The target was a type II toxin-antitoxin system VapC family toxin from Acidicapsa.

Target sequence: MKLLLDTNALLWMMNGSPQLSQRANAAIRSLSNEGFVSIGSIWEAAIKHRSGNLPQAATLLSDPRAVLANLNLTPLPLHLEHAKLAGLMTNSHKDPLNRMIAAQAILEGLTLVSADAIFDSMLVTRLW

Starting sequence of the minibinder: GKEELIEESSRIAASLAQSESQARAARKEFEGMSESKLKKFLERVKGATKPAEVATAIYDIASQ

Here is the predicted structure of the unmutated complex.
């Protein structure tokens, strides 16, 4: 499988948190799977960290490329078609970062690793 | 009628869906479409083989 981790799944993986579900943990650690992280998740983490709402992102933000490489996760760039699809999603999906991640998962054929059930109302496959 | 178009659109989306939740989300979008949008969807996804083709068609057409 090709997996796309959302921001919380990434941070929980980094910190060995029990909030990462057993199923998500097994999928991310499987040698037969590839793990991706959106550059949008780095943007989200930076915004929340600056506002004091995500102090645990400090290590990620110190060197995102090195942190992801060490975890065998590939940064996923934003392409024009990702941005277009994210913008066209319905108003029921109000969080623009969730729409961006969903659009990337749809267009790149990725399974989204996320605890957030809001993604079940989007046209993505969610693993948790 | 509109209900038949929703059923046919939902059948196509379900045949390409990777999960039950993806198929249910697609059906919700079709239920919110006009008959003319449903016809446009069915024409656009002729020959589609990938879930992404269905999803992009839904969101593009729904936004019109």
């Amino acid at each position: 499988m090709k997996l796309l981790l959302d921001t919380n799944a990434l941070l929980w993986m980094m910190n060995g948190s029990p909030q990462l579900s057993q199923r998500a943990n097994a999928a991310i650690r499987s040698l037969s799977n590839e793990g991706f992280v959106s550059i949008g998740s780095i943007w989200e983490a930076a915004i929340k960290h600056r506002s004091g709402n995500l102090p645990q992102a400090a290590t990620l933000l110190s060197d995102p490329r090195a942190v992801l490489a060490n975890l065998n996760l590939t940064p996923l760039p934003l392409h024009l078609e990702h941005a277009k699809l994210a913008g066209l999603m319905t108003n029921s999906h109000k969080d623009p970062l969730n729409r961006m991640i969903a659009a990337q998962a749809i267009l790149e054929g990725l399974t989204l690793v996320s605890a957030d059930a809001i993604f079940d109302s989007m046209l993505v496959t969610r693993l948790w | 009628g509109k209900e038949e178009l929703i059923e046919e659109s939902s059948r196509i989306a379900a045949s390409l869906a990777q999960s039950e939740s993806q198929a249910r989300a697609a059906r919700k979008e079709f239920e919110g479409m006009s008959e003319s949008k449903l016809k446009k969807f069915l024409e656009r996804v002729k020959g589609a083989t990938k879930p992404a083709e269905v999803a992009t068609a839904i969101y593009d057409i729904a936004s019109q």

All structures and outcomes reported here were computed, and remain predictions that no experiment has verified.

The first step mutated binder threonine 56 to valine and aspartate 60 to glutamate, both in helix 4. This variant was predicted to bind better and became the reference, the best design so far. Val56 only grazed the target's Leu85, against which threonine had packed. The longer Glu60, however, formed a salt bridge with target Lys84, where aspartate had merely brushed Leu88. Binder Glu29 also gained a hydrogen bond to target Thr90, so these polar contacts plausibly explained the gain.

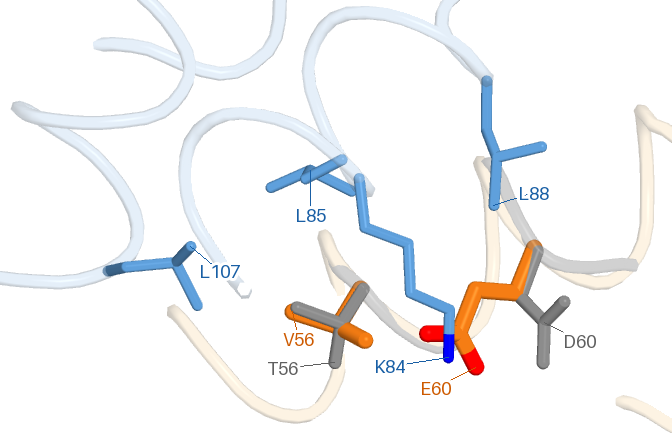
Threonine 56 to valine and aspartate 60 to glutamate near target Lys84, Leu85 and Leu88, with old side chains gray, new ones orange and target residues blue. Each close-up shows one of several predicted models, with close polar atoms joined by dashes; the description keeps to bonds found in a majority of the models.

Step 2 combined glutamine 22 to arginine, tyrosine 59 to arginine and glutamate 60 to lysine. In predicted binding, this was a large setback from the reference. The variant could not be placed reliably on the target. Binder Tyr59 had lain against target Leu85, Met89, Ile106 and Leu123, a nonpolar surface probably ill suited to arginine.

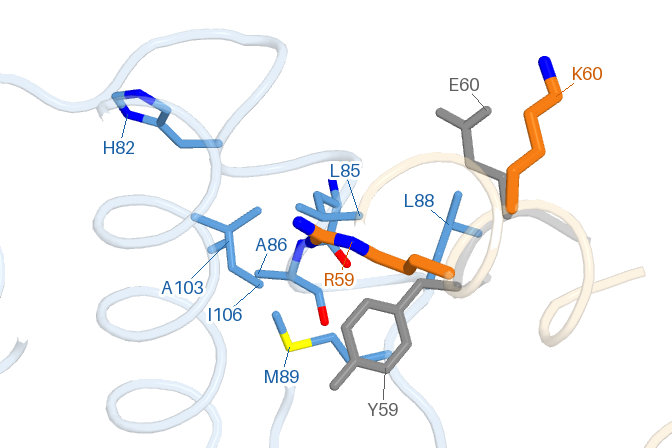
Tyrosine 59 to arginine and glutamate 60 to lysine, overlaid on the earlier pose near target Leu85, Leu88 and Met89.

In step 3, serine 21 to lysine accompanied glutamate 60 to lysine. Against the reference, the variant ranked far lower for predicted binding. Binder Lys21 formed a salt bridge with target Asp120 but approached the positive Arg126, while Lys60 turned the attraction to target Lys84 into a meeting of like charges. Repulsion probably outweighed the new pairing.

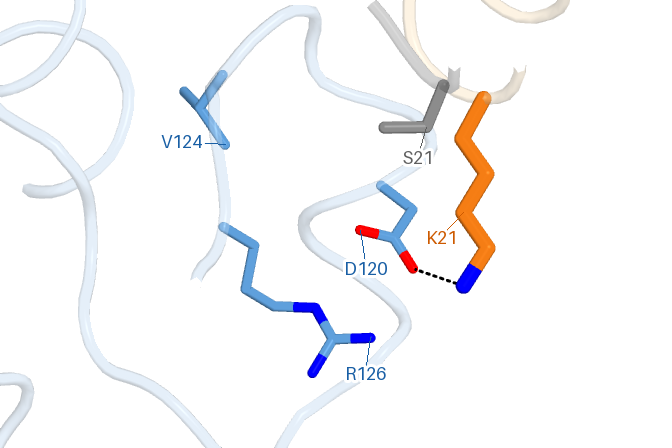
Serine 21 to lysine beside target Asp120, Val124 and Arg126.

Step 4 assessed alanine 55 to histidine with glutamate 60 to asparagine; the binder was predicted to underperform the reference badly. Alanine had fitted against target Ile106 and Leu123, whereas histidine kept only Leu123, and binder Ala52 also lost Ile106. The ring may have been too bulky, and neutral Asn60 gave up the salt bridge as well.

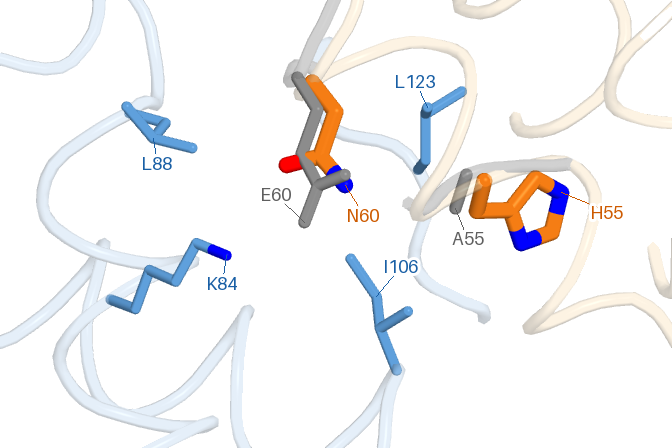
Alanine 55 to histidine and glutamate 60 to asparagine near target Lys84, Ile106 and Leu123.

Step 5 introduced alanine 25 to serine, glutamate 29 to tyrosine and proline 51 to phenylalanine. Together they appeared beneficial to predicted binding, and the variant became the reference. Binder Ser25 stayed against target Ser121. Tyr29 exchanged glutamate's hydrogen bond to target Thr90 for one to Asn91 and packed on Leu123, as did Phe51, where proline had made no lasting contact. Covering this leucine from helices 2 and 4 probably helped. Binder Ser19 also took over from Gln18 in bonding to target Thr125, and Ser21 bonded to the target's Val124 backbone.

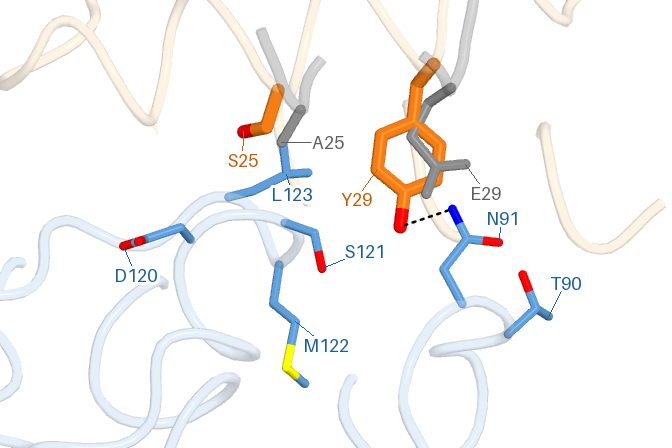
Alanine 25 to serine and glutamate 29 to tyrosine near target Thr90, Asn91, Ser121 and Leu123.

The step 6 variant carried glutamine 22 to asparagine, tyrosine 29 to asparagine and tyrosine 59 to phenylalanine. It was expected to bind much worse than the reference. The shorter Asn22 shifted its backbone hydrogen bond from target Leu123 to Val124, Asn29 scarcely reached Leu123, and Phe59 lacked the hydroxyl that had bonded to the Met122 backbone. Binder Ser19 and Ser21 also lost their hydrogen bonds, spreading the disruption beyond the mutated sites.

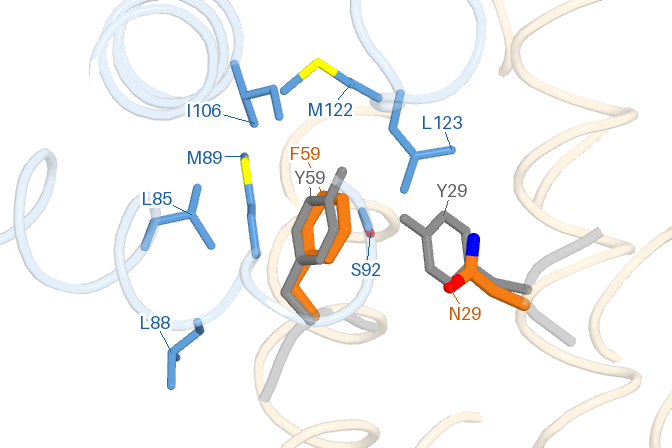
Tyrosine 59 to phenylalanine and tyrosine 29 to asparagine near target Met89, Met122 and Leu123.

Step 7 brought glutamine 22 to tyrosine, tyrosine 29 to phenylalanine and valine 56 to alanine. For predicted binding, these marked a steep decline from the reference. Binder Tyr22 bonded to target Val124 and Thr125 instead of Leu123, perhaps displacing binder Ser19 and Ser21, which lost their hold there. Phe29 kept target Leu123 but lost Asn91, and Ala56 hardly reached Leu85.

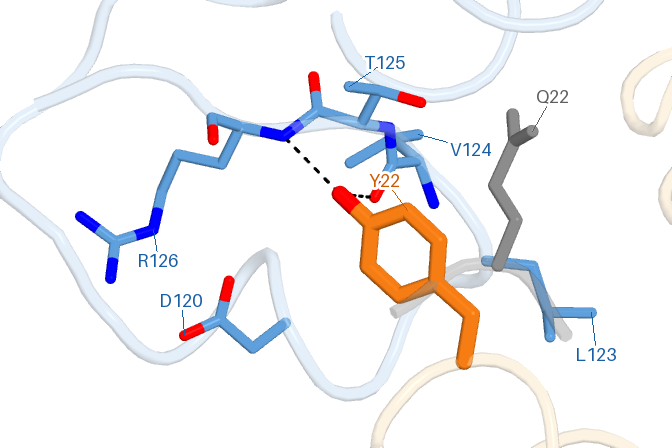
Glutamine 22 to tyrosine beside target Leu123, Val124 and Thr125.

Step 8 mutated alanine 52 to methionine and isoleucine 58 to methionine. The variant ranked far below the reference in predicted binding. Binder Met52 added target Leu107 to alanine's contact with Ile106, and Met58 stayed on Leu123. Although binder Val56 lost its packing on target Leu85, the contacts did not explain so large a drop.

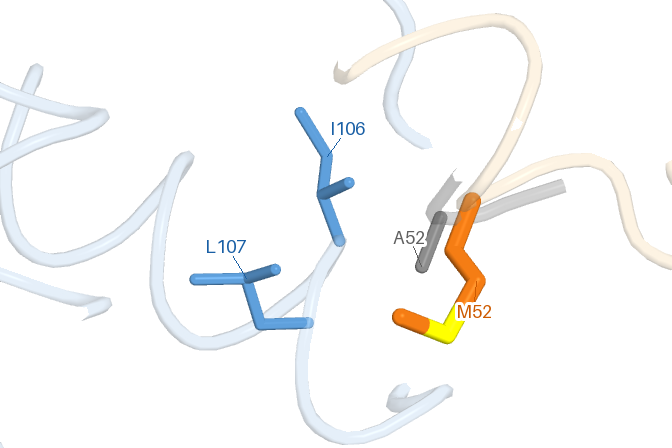
Alanine 52 to methionine beside target Ile106 and Leu107.

Step 9 tested serine 21 to glutamine and serine 25 to tyrosine; the binder was predicted to underperform the reference. Both new side chains reached target Asp120, but Gln21 gave up serine's hydrogen bond to the Val124 backbone. Small residues may have let helix 2 lie closer to this stretch of the target.

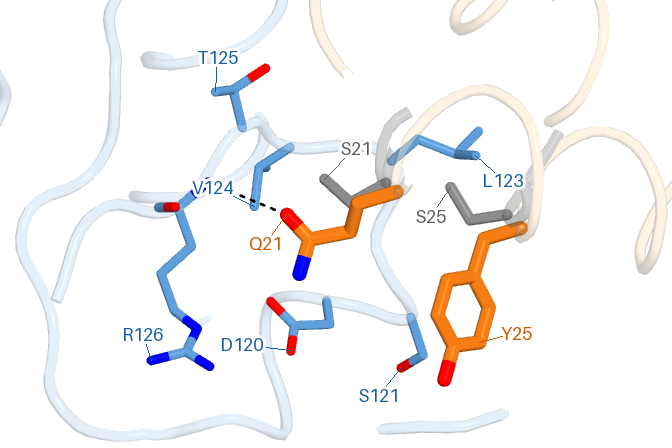
Serine 25 to tyrosine and serine 21 to glutamine near target Asp120, Ser121 and Val124.

Step 10 paired serine 21 to histidine with phenylalanine 51 to tryptophan. The pair appeared detrimental to predicted binding. Binder Trp51 kept its packing on target Leu123 and added a hydrogen bond to that residue's backbone. His21, however, rested on target Asp120 without the bond to Val124, echoing the previous step.

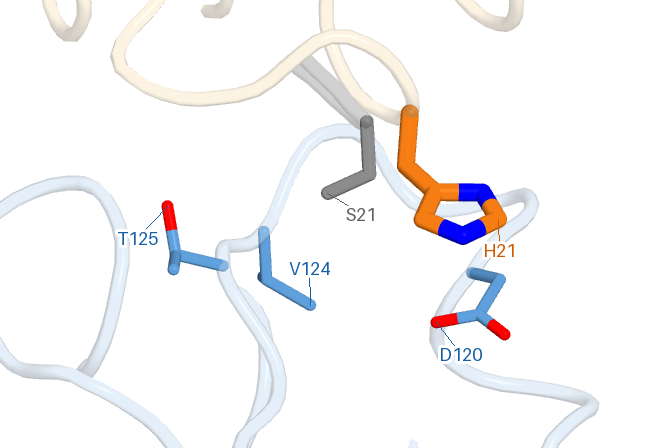
Serine 21 to histidine beside target Asp120, Val124 and Thr125.

With serine 19 to proline and alanine 55 to asparagine, the step 11 variant was expected to bind far worse than the reference. No dependable bound arrangement emerged. Proline removed the binder loop's hydroxyl at target Thr125, and asparagine put a polar group where alanine had met target Ile106 and Leu123; either could have been responsible.

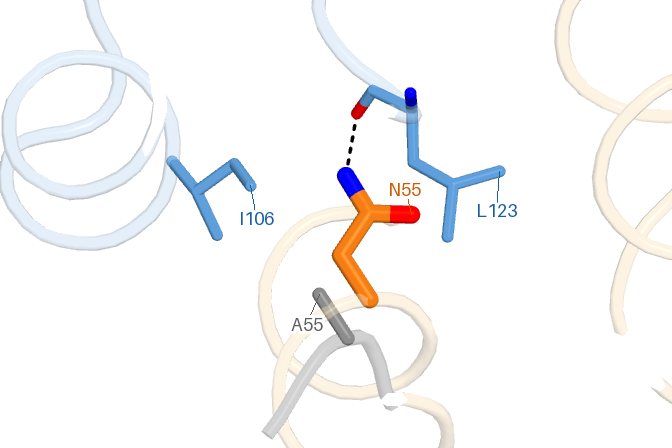
Alanine 55 to asparagine with target Ile106 and Leu123.

Step 12 made the mutations lysine 40 to glutamate and tyrosine 59 to valine. In predicted binding they improved on the reference, and both were carried forward. Binder position 40, in helix 3, had no lasting target contact either way. Val59 gave up tyrosine's contacts with target Met122 and Leu123 but kept Leu85 and Met89 and added Leu88. Binder Ser21 now packed on target Asp120, and Ser25 on Leu123. The compact side chain may have allowed closer seating, although an indirect effect of Glu40 could not be excluded.

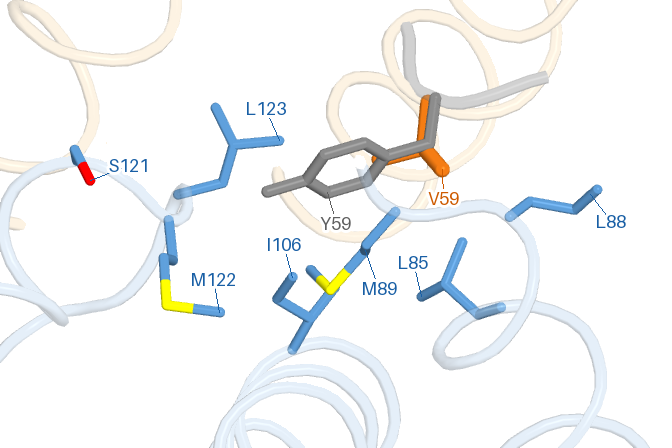
Tyrosine 59 to valine near target Leu85, Leu88, Met89 and Leu123.

Step 13 joined serine 19 to alanine with tyrosine 29 to lysine. Compared with the new reference, the variant ranked far lower for predicted binding. Binder Ala19 still touched target Thr125 but lacked a hydroxyl to bond with it. Lys29 only skimmed target Ser121 and Leu123, probably a poor substitute for an aromatic face against leucine.

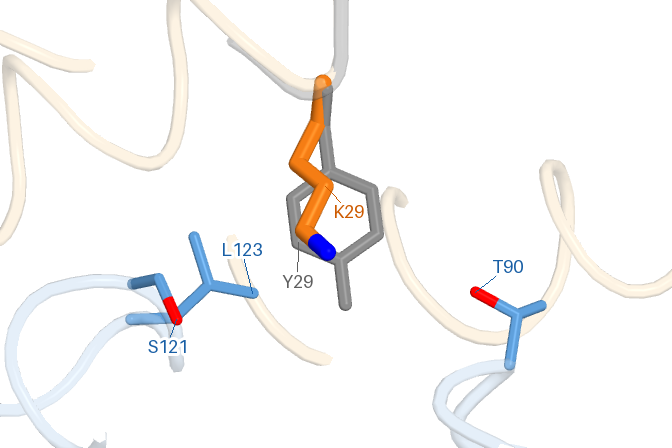
Tyrosine 29 to lysine near target Thr90, Ser121 and Leu123.

Step 14 assessed phenylalanine 51 to valine, isoleucine 58 to leucine and serine 63 to threonine; the binder was predicted to fall well short of the reference. Leu58 remained on target Leu123, and Thr63 added Thr90 to serine's contact with Leu88. Binder Val51 and Ala55, however, no longer packed on Leu123, and uncovering it was the likeliest cost.

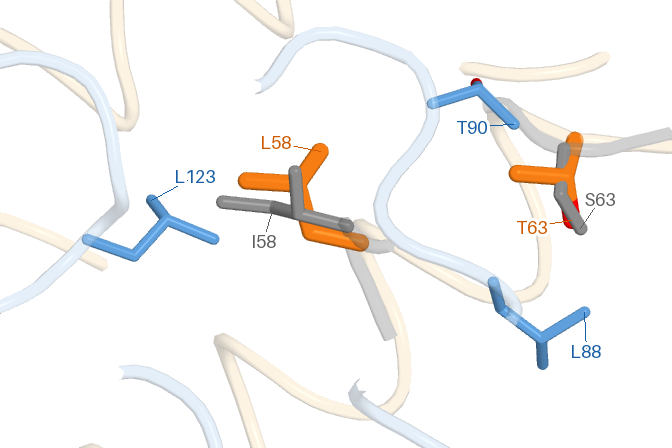
Serine 63 to threonine and isoleucine 58 to leucine near target Leu88, Thr90 and Leu123.

In step 15, alanine 55 to glutamine and serine 63 to proline appeared strongly detrimental to predicted binding. The model found no trustworthy placement for the binder. A larger, polar residue again replaced the alanine facing target Ile106 and Leu123, while proline may have distorted the end of helix 4, where serine had touched target Leu88.

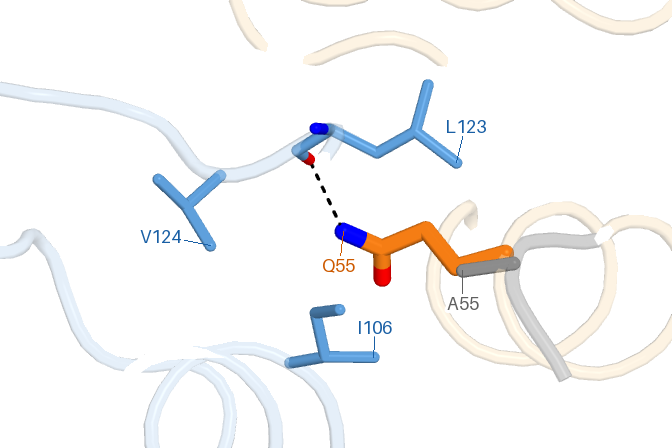
Alanine 55 to glutamine with target Ile106, Leu123 and Val124.

The step 16 variant, with glutamine 22 to tryptophan and serine 25 to leucine, was expected to bind much worse than the reference. Binder Trp22 preserved the hydrogen bond to the target's Leu123 backbone, but Leu25 could not make the one serine had formed there. Binder Ser19 also left target Thr125, suggesting that the added bulk had unseated the neighbouring loop.

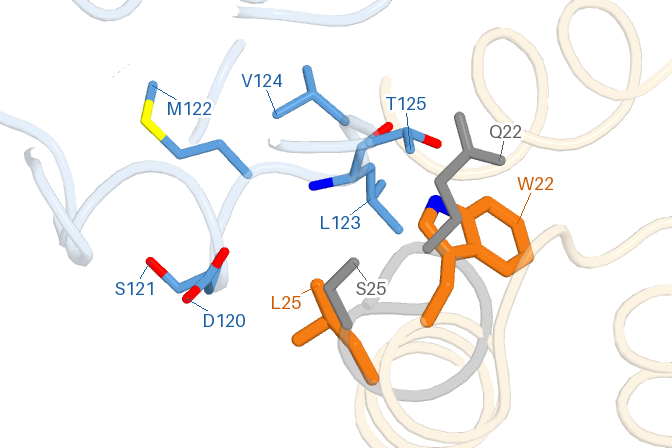
Serine 25 to leucine and glutamine 22 to tryptophan near target Ser121, Leu123 and Thr125.

Step 17 combined serine 25 to arginine, phenylalanine 51 to glycine and alanine 55 to glutamate. For predicted binding, this was a large loss relative to the reference. Binder Arg25 bonded to the backbone of target Asp120 instead of Leu123, and Gly51 lost contact altogether. Glu55 kept alanine's partners, target Ile106 and Leu123, but set a charge against them, which was probably costly.

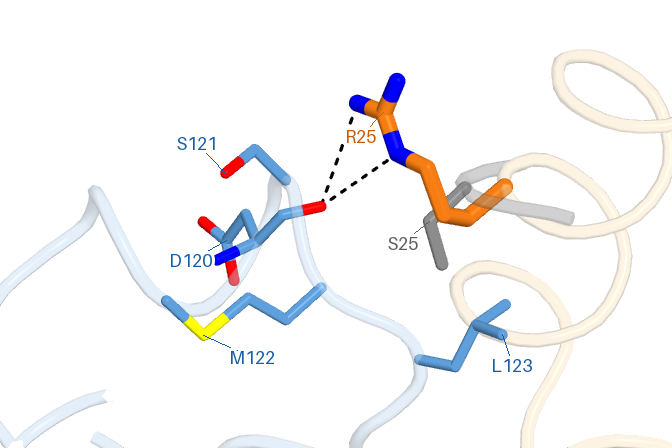
Serine 25 to arginine beside target Asp120, Ser121 and Leu123.

Step 18 introduced serine 19 to threonine and valine 59 to isoleucine. The variant ranked below the reference for predicted binding. Binder Ile59 added target Leu123 to valine's contacts, but Thr19, despite its hydroxyl, lost the hydrogen bond to target Thr125, and binder Ser21 lost its bond to Val124. These bonds apparently depended on precise geometry.

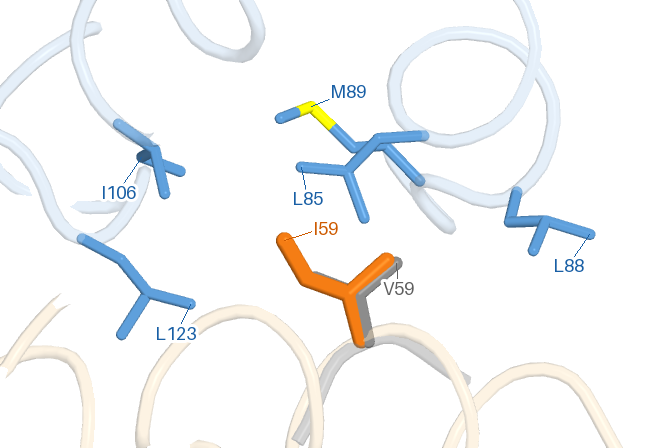
Valine 59 to isoleucine among target Leu85, Leu88, Met89 and Leu123.

Step 19 tested tyrosine 29 to asparagine with valine 56 to alanine; the binder was predicted to underperform the reference. Both shorter side chains retreated to marginal contact, Asn29 with target Leu123 and Ala56 with target Leu85, so reduced nonpolar packing was the probable cause.

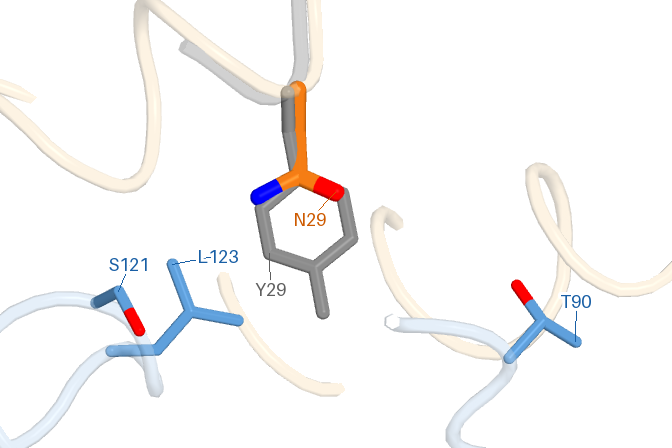
Tyrosine 29 to asparagine near target Thr90, Ser121 and Leu123.

The best design overall was that of step 12, which accumulated the mutations of steps 1, 5 and 12. It ranked far above the starting design for predicted binding, and its interface was modelled with confidence.

Final sequence: GKEELIEESSRIAASLAQSESQARSARKYFEGMSESKLKEFLERVKGATKFAEVAVAIVEIASQ

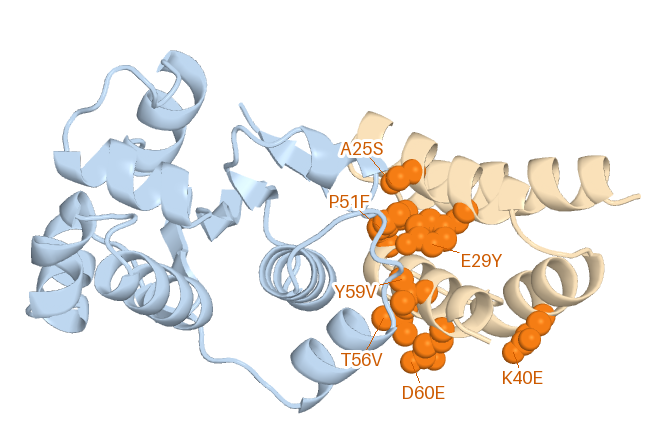
The final complex, with the target pale blue, the binder pale orange and side chains that differ from the start shown as orange spheres.

Because mutations always came in groups, the preferences of individual positions remained inferences. The predictions favored surrounding the target's Leu123 with nonpolar binder side chains: aromatic rings at 29 and 51, alanine at 55 and isoleucine at 58. Along helix 4, they favored alanine at 52 against target Ile106, valines at 56 and 59 on the patch formed by Leu85, Leu88 and Met89, serine at 63 beside Leu88, and glutamate at 60 opposite Lys84.

On the polar side, the predictions favored closely fitted hydrogen bonds: binder Ser19 to target Thr125, Ser21 to the Val124 backbone, and Gln22 and Ser25 to the Leu123 backbone. They disfavored enlarging these serines, replacing Gln22, putting larger polar or charged residues at 55, shrinking the rings at 29 and 51, and placing positive charge near target Lys84 or Arg126. Added contacts generally did not pay in the predictions when they came at the expense of these hydrogen bonds or the packing around Leu123.